The site on the sporulation protein YabP, from Eubacteriales, poses a problem of mixed chemistry. Built mostly from strands, it sets nonpolar side chains among charged ones and polar backbone groups, and a binder must make up for whatever water it displaces from those polar atoms.

Target sequence: MEDRIMKNHKISLFNRGSGSISGVREVISFDLNEIILDTEQGLLMIHGEDLHVTRLTVEKGEVEIEGVVDSFVYSDSGPGKGEKGGIMRRLFR

Starting minibinder, 91 residues: SLSLKERKRIAIEEFYSLVKEIISYARAGDVKKIEETVRKIFKLAFDFNGGKEVLGEKDFEESVEKVKAAKSVKEIYAIMVEQFMKVVGNQ

Backbone model:
């Protein structure tokens, strides 16, 4: 029995400049100032400067990044609906 | 005479724009546009590396075939990041 919700999601960050993100289900976008990933724990927004992806391992769901990281922000907290669905509608209208 | 950091930033920004185009063409099944856009990425890497080739025709053909077979956005990003970072990531 497989349980995709139980895959670990981890963020490792070294010196605000080298990062590794696991538990990635899909890439939403990669930009110099913003990386958006769909993760096992929700939508993750990474803001920073000169961000770039150095490695992406599709089957493992791992993303390695470099640049200067300003923040990691989850826009959807957990698997719930309701209010979170309302927020997403406003962002993606 | 832009600095290496500035040249890298510009190249990476254009790279992401081109990968988004590939994703769009892949969804549309537009093989000709996929090929043309992968070629633009290879030219971008070539120009970034001072007109010295690192990615050859075999790399191009393999990249196009992989993109044509890709089933997800993350697969397309993985294919193109692997090639582009061979050049830009080593500078």
């Amino acid at each position: 029995m497989e349980d995709r919700i139980m895959k670990n999601h981890k963020i490792s960050l070294f010196n605000r400049g080298s990062g590794s993100i696991s538990g990635v289900r899909e890439v939403i976008s990669f930009d110099l100032n913003e990386i958006i990933l769909d993760t096992e724990q929700g939508l993750l927004m990474i803001h920073g400067e000169d961000l770039h992806v150095t490695r992406l391992t599709v089957e493992k769901g791992e993303v390695e990044i470099e640049g200067v990281v300003d923040s990691f922000v989850y826009s959807d907290s957990g698997p719930g609906k309701g209010e979170k669905g309302g927020i997403m509608r406003r962002l993606f209208r | 005479s832009l600095s290496l950091k500035e040249r890298k930033r510009i190249a990476i920004e254009e790279f992401y724009s081109l990968v988004k185009e590939i994703i769009s063409y892949a969804r549309a099944g537009d093989v000709k546009k996929i090929e043309e856009t992968v070629r633009k990425i290879f030219k971008l890497a070539f120009d970034f590396n001072g007109g010295k080739e690192v990615l050859g025709e075999k790399d191009f053909e393999e990249s196009v075939e992989k993109v044509k077979a890709a089933k997800s956005v993350k697969e397309i990003y993985a294919i193109m990041v692997e090639q582009f970072m061979k050049v830009v990531g080593n500078q």

The binder meets this surface with helices 1 and 4. In each round, a script makes one replacement in the running best, and the variant is compared with that design. All structures and binding outcomes here are computed predictions, and none comes from an experiment.

## Round 1

Problem: What does Y16R, in helix 1, do to the starting design?

Solution: It causes a large predicted loss. The binder's Tyr16 lies against target Phe30, Asp31 and His52 and hydrogen-bonds to the backbone of Val53. The arginine variant cannot be placed reliably, which suggests that a flexible, charged chain is a poor substitute for a ring bearing a hydroxyl.

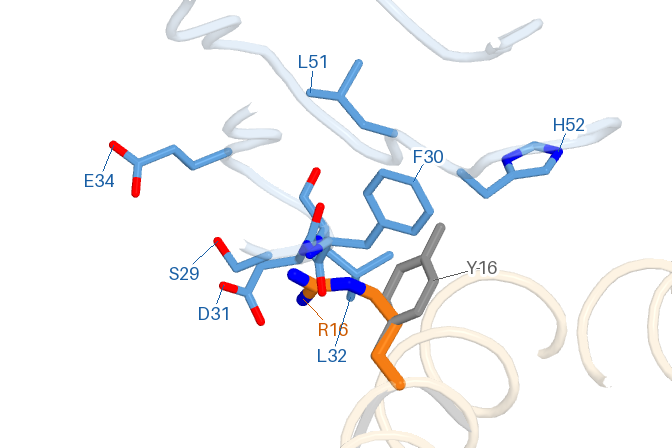
Y16R is laid onto the earlier pose, with the old side chain gray, the new one orange and target residues, including Phe30, Asp31 and His52, blue. Throughout, dashed lines are the polar contacts of just the one model drawn; the text follows the consensus of the predictions, so the two can differ.

## Round 2

Problem: How does E13Y, also in helix 1, fare?

Solution: The result is a predicted loss. Binder Glu13 rests on target Leu32. An aromatic ring might seem a natural partner for leucine, but the modelled complex becomes uncertain, leaving no contacts to explain why.

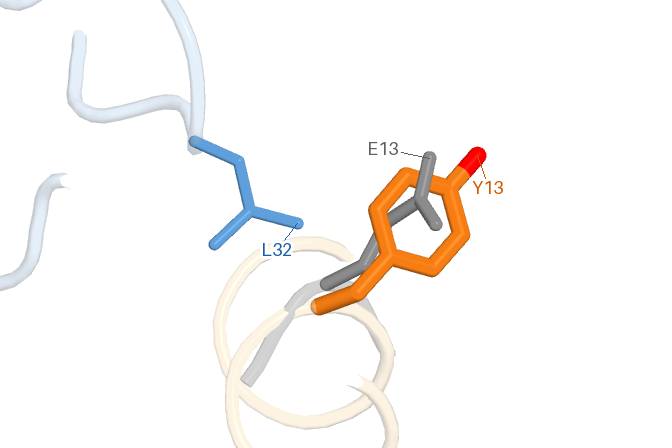
E13Y is shown beside target Leu32.

## Round 3

Problem: What follows from A78M, in helix 4?

Solution: A large loss is predicted. The binder's Ala78 sets its methyl group against target Leu56, and with methionine no dependable arrangement emerges. There is probably too little room for the longer chain.

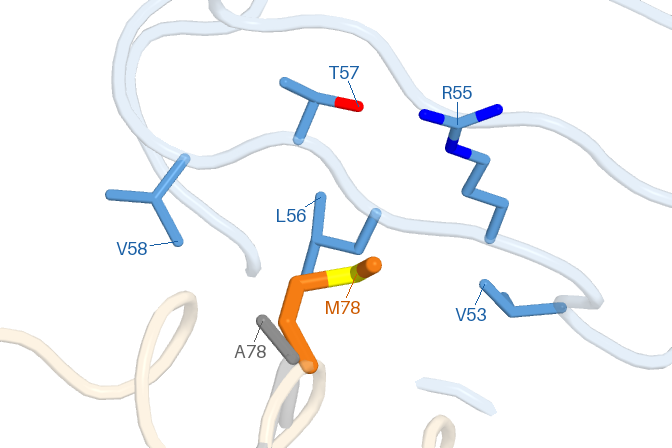
A78M is overlaid on the earlier pose near target Val53, Leu56 and Val58.

## Round 4

Problem: What is the effect of V73K, in helix 4?

Solution: It brings a large predicted loss. Binder Val73 makes a nonpolar contact with target Val27, whereas the lysine variant has no well-defined placement. Added length, charge or both may be responsible.

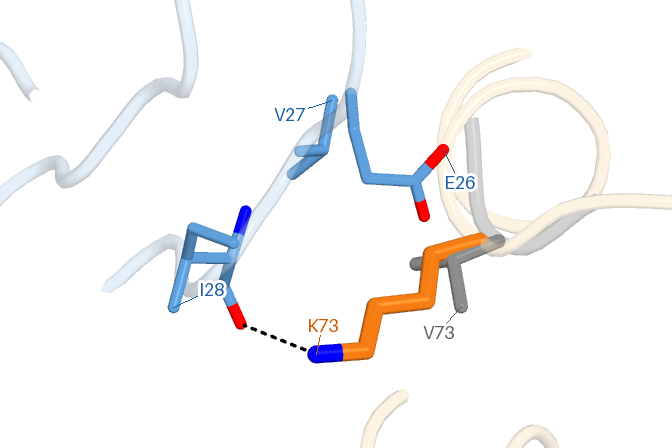
V73K appears with target Glu26, Val27 and Ile28.

## Round 5

Problem: How does V73F, an uncharged replacement at the same position, compare with the running best?

Solution: This too is a large predicted loss. The contact with target Val27 gives way to an uncertain complex. Being nonpolar is evidently not enough, and valine's compact shape probably matters.

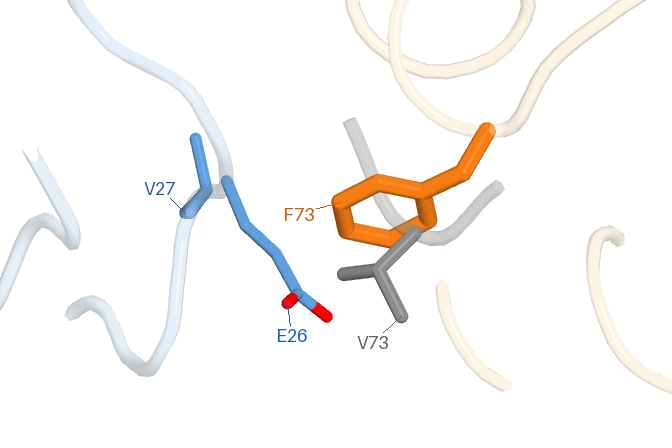
V73F is drawn next to target Glu26 and Val27.

## Round 6

Problem: What happens when E13R reverses a charge in helix 1?

Solution: There is a predicted gain, and E13R is carried forward. Binder Arg13 leans on target Leu32 just as glutamate does, so the contacts alone do not explain it. A positive charge may better suit a region that includes the target's acidic Asp31, although Arg13 forms no modelled salt bridge with the target.

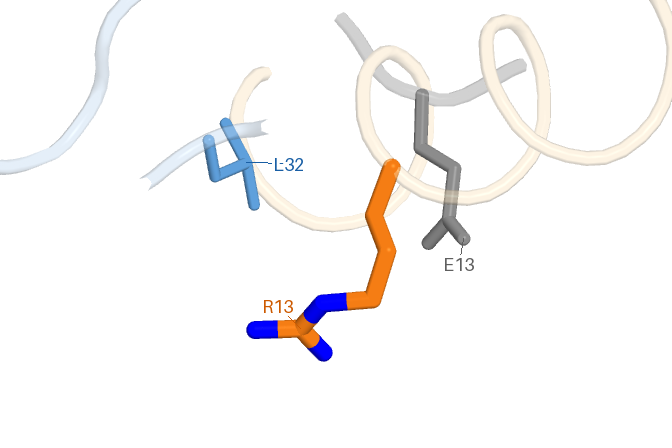
E13R is shown with target Leu32.

## Round 7

Problem: With Arg13 in the binder, what does E75L in helix 4 do?

Solution: It gives a predicted loss. Leucine keeps glutamate's contact with target Val58, but the binder's neighbouring Lys74 loses its hydrogen bond to the backbone of target Arg25 and its packing against Val27. The cost seems to arise next door to the replacement.

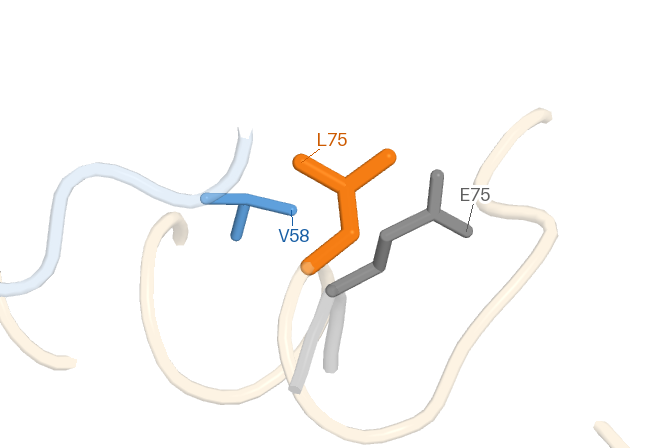
E75L appears beside target Val58.

## Round 8

Problem: How does the design respond to Y77K, in helix 4?

Solution: The predicted loss is large. Binder Tyr77 covers target Val27 and Phe30, and the lysine variant finds no convincing fit. This nonpolar patch probably offers nothing to compensate for burying a charge.

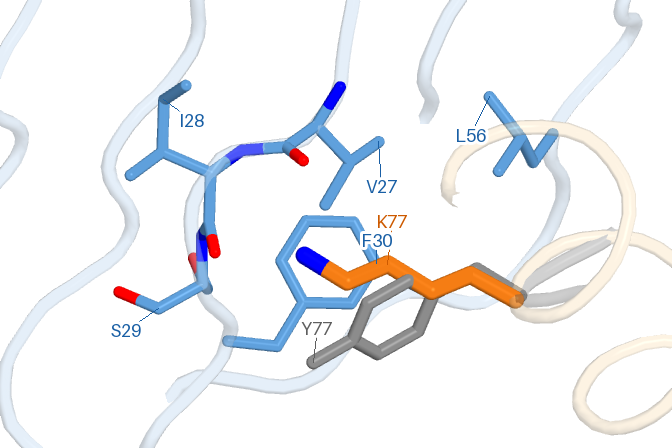
Y77K is laid onto the earlier pose near target Val27, Phe30 and Leu56.

## Round 9

Problem: What comes of V73M, which puts a flexible nonpolar chain in helix 4?

Solution: A loss is predicted. Binder Met73 trades valine's contact with target Val27 for contacts with Glu26, Met88 and Leu91, and its backbone hydrogen-bonds to Glu26. Lysine, phenylalanine and methionine are all larger than valine, so a compact fit against Val27 appears to be worth more than extra reach.

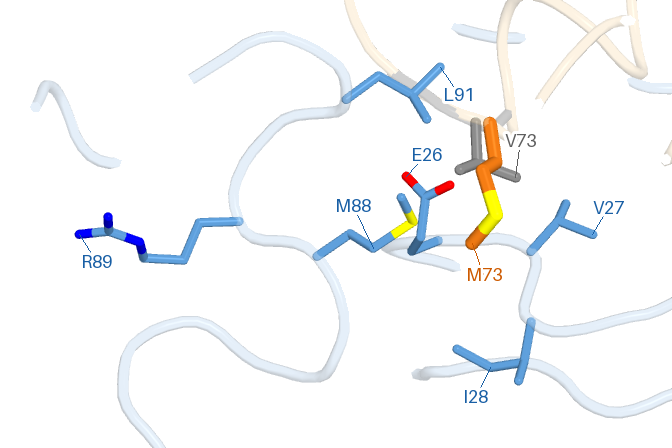
V73M is shown among target Glu26, Val27, Met88 and Leu91.

## Round 10

Problem: What does V81Y, farther along helix 4, produce?

Solution: It produces a large predicted loss. In the running best, Val81 sits against target Val53. With tyrosine the binder's position is unresolved, plausibly because the ring crowds the space between helix and strand.

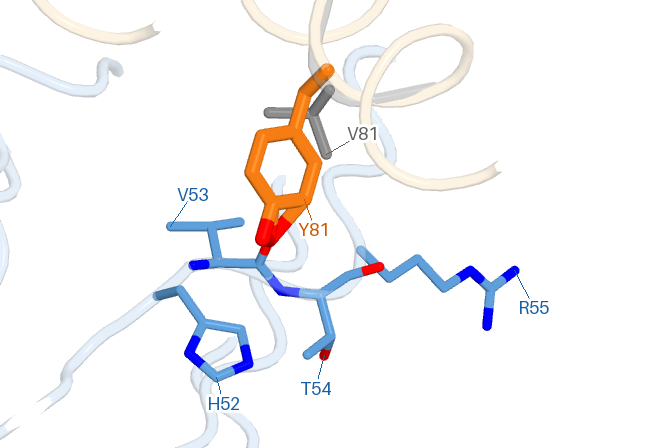
V81Y is drawn with target His52, Val53, Thr54 and Arg55.

## Round 11

Problem: Y16W exchanges one aromatic residue for another in helix 1. What is the outcome?

Solution: The exchange is a large predicted loss. Tyrosine's contacts with target Phe30, Asp31 and His52 give way to no trustworthy arrangement. Tryptophan is bulkier and, like arginine, lacks the hydroxyl that presumably makes the bond to the target's Val53 backbone.

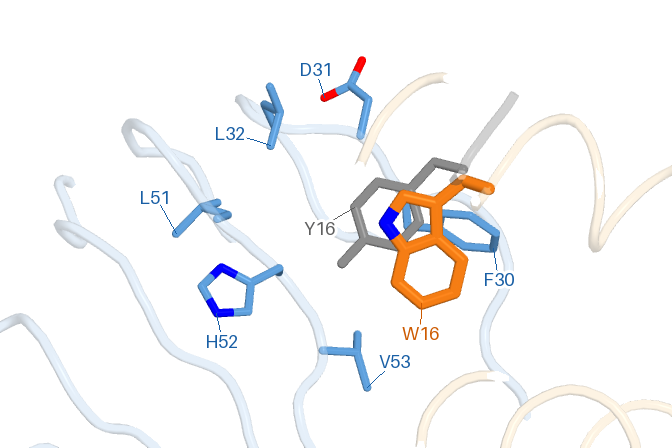
Y16W appears among target Phe30, Asp31, His52 and Val53.

## Round 12

Problem: How does the polar replacement A78N, in helix 4, fare?

Solution: A large predicted loss follows. Alanine touches target Leu56, while the asparagine variant cannot be positioned with confidence. Since nonpolar methionine also loses here, size is the likeliest common cause, perhaps compounded by burial of the amide.

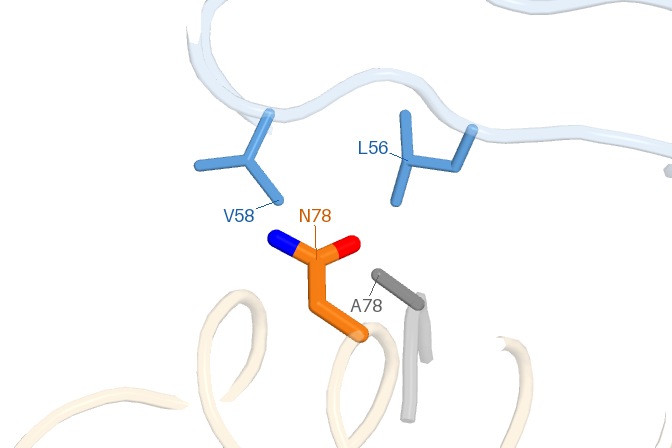
A78N is shown near target Leu56 and Val58.

## Round 13

Problem: What happens when Y77D places a negative charge in helix 4?

Solution: The design suffers a large predicted loss. The ring that covers target Val27 and Phe30 is gone, and the complex is poorly defined. Charges of either sign lose here, consistent with a need for nonpolar surface.

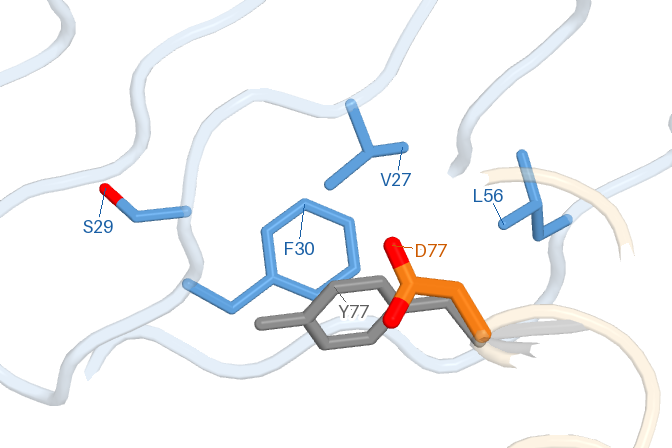
Y77D is overlaid on the earlier pose beside target Val27, Phe30 and Leu56.

## Round 14

Problem: What is the effect of A70R, in a binder loop?

Solution: It yields a predicted gain and joins E13R in the running best. Binder Ala70 only grazes target Leu91 and Phe92, and Arg70 has no persistent target partner. Elsewhere, binder Tyr16 adds packing against target Leu32 and a hydrogen bond to the Leu51 backbone. Binder Val19 reaches target Phe30, while binder Arg27 leaves target Leu91. The benefit seems indirect, perhaps a better seating of helix 1, but the contacts do not show how arginine causes it.

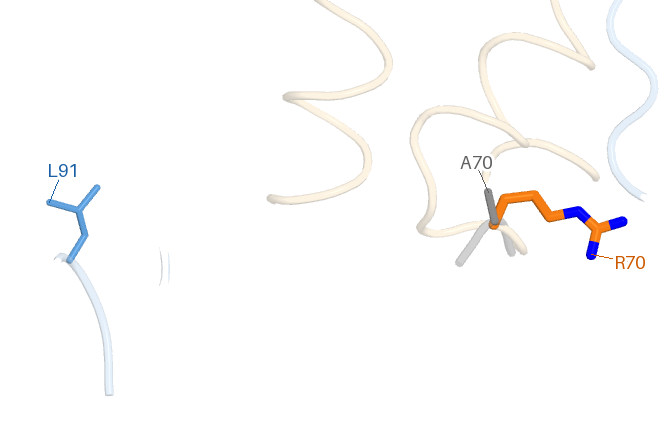
A70R is drawn with target Leu91.

## Round 15

Problem: What does I12Y, in helix 1, do to the running best?

Solution: It delivers a large predicted gain and is kept. Binder Ile12 touches target Leu32 and His52. Tyr12 gives up Leu32, stays against His52 and hydrogen-bonds to the backbone of target Val53, which an isoleucine side chain cannot do. That bond is a plausible source of the gain, though other contacts shift too. Binder Tyr77 also bonds to the Val53 backbone, and binder Arg9 moves from target Leu32 to Asp50. The binder's Tyr16 and Lys74 stop packing against target His52 and Arg25, respectively.

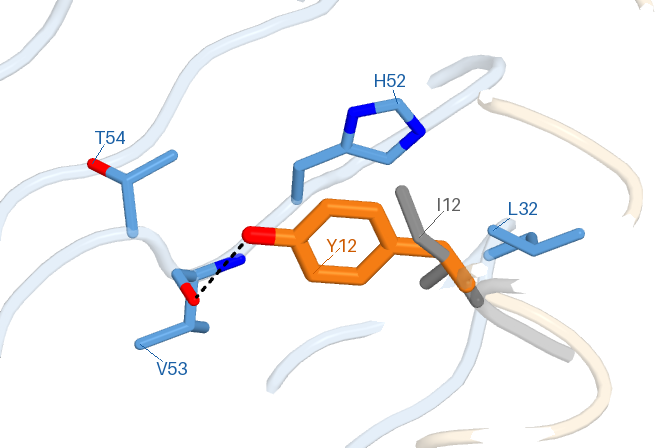
I12Y appears with target Leu32, His52, Val53 and Thr54.

## Round 16

Problem: How does Y16R fare now that the binder has Tyr12 one helical turn away?

Solution: Again the predicted loss is large. This time the contacts can be read: binder Arg16 still touches target Phe30, Asp31 and Leu32, but lacks tyrosine's hydrogen bonds to the Leu51 and Val53 backbone. Binder Tyr12 also loses its bond to Val53, and a new contact between binder Tyr77 and target Leu56 does not compensate. Packing alone appears insufficient here.

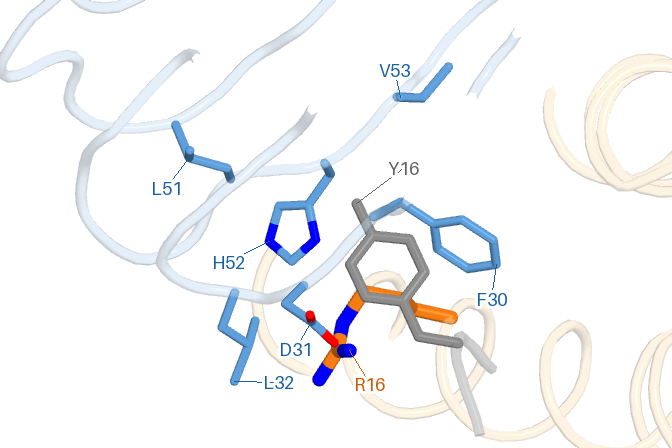
Y16R is shown among target Phe30, Asp31, Leu32, Leu51 and Val53.

## Round 17

Problem: What results when Y77L puts an aliphatic side chain in place of the ring in helix 4?

Solution: A gain is predicted, and Y77L enters the running best. Binder Tyr77 by now lies against target Phe30 and Val53 and bonds to the Val53 backbone. Leu77 gives up Val53 and nestles among target Val27, Phe30 and Leu56. The binder's Lys74 and Val81 regain packing with target Arg25 and Val53, respectively. Together with the lysine and aspartate losses, this suggests that nonpolar fit matters more here than a ring or a hydrogen bond.

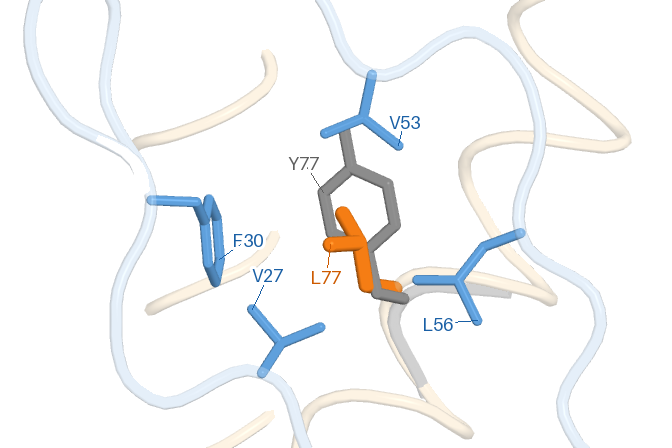
Y77L is drawn with target Val27, Phe30, Val53 and Leu56.

## What this target wants

The overall best design carries I12Y/E13R/A70R/Y77L. It shows a large predicted gain over the start, and its interface is modelled with confidence.

Final sequence: SLSLKERKRIAYREFYSLVKEIISYARAGDVKKIEETVRKIFKLAFDFNGGKEVLGEKDFEESVEKVKARKSVKEILAIMVEQFMKVVGNQ

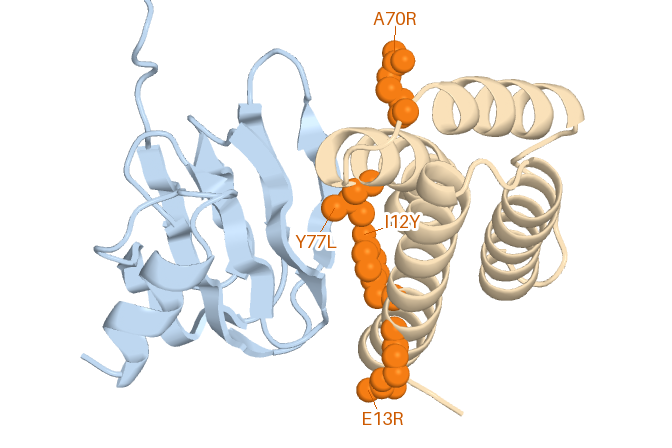
The whole final complex is shown with the target pale blue, the binder pale orange and the side chains that differ from the start as orange spheres.

On binder helix 1, the predictions favor tyrosines at positions 12 and 16, which combine packing with hydrogen bonds to the target backbone: Tyr12 to Val53, and Tyr16 to Leu51 and Val53. Arginine is preferred at position 13, beside target Leu32, and at loop position 70, where its effect seems indirect. Binder Arg9 forms a salt bridge with target Asp50, and binder Val19, Lys20 and Ile23 gather around target Phe30, though no round tests these positions.

On helix 4, the predictions favor nonpolar side chains of modest size: valine at 73 against target Val27 and Phe30, leucine at 77 against those residues and Leu56, alanine at 78 against Leu56, and valine at 81 against Val53 and Thr54. They also favor keeping binder Glu75, possibly because it helps the adjacent Lys74 hold the backbone of target Arg25.

The choices to avoid, by these predictions, are larger side chains at binder positions 73, 78 and 81, a charge at 77, leucine at 75, tyrosine at 13, and arginine or tryptophan in place of Tyr16.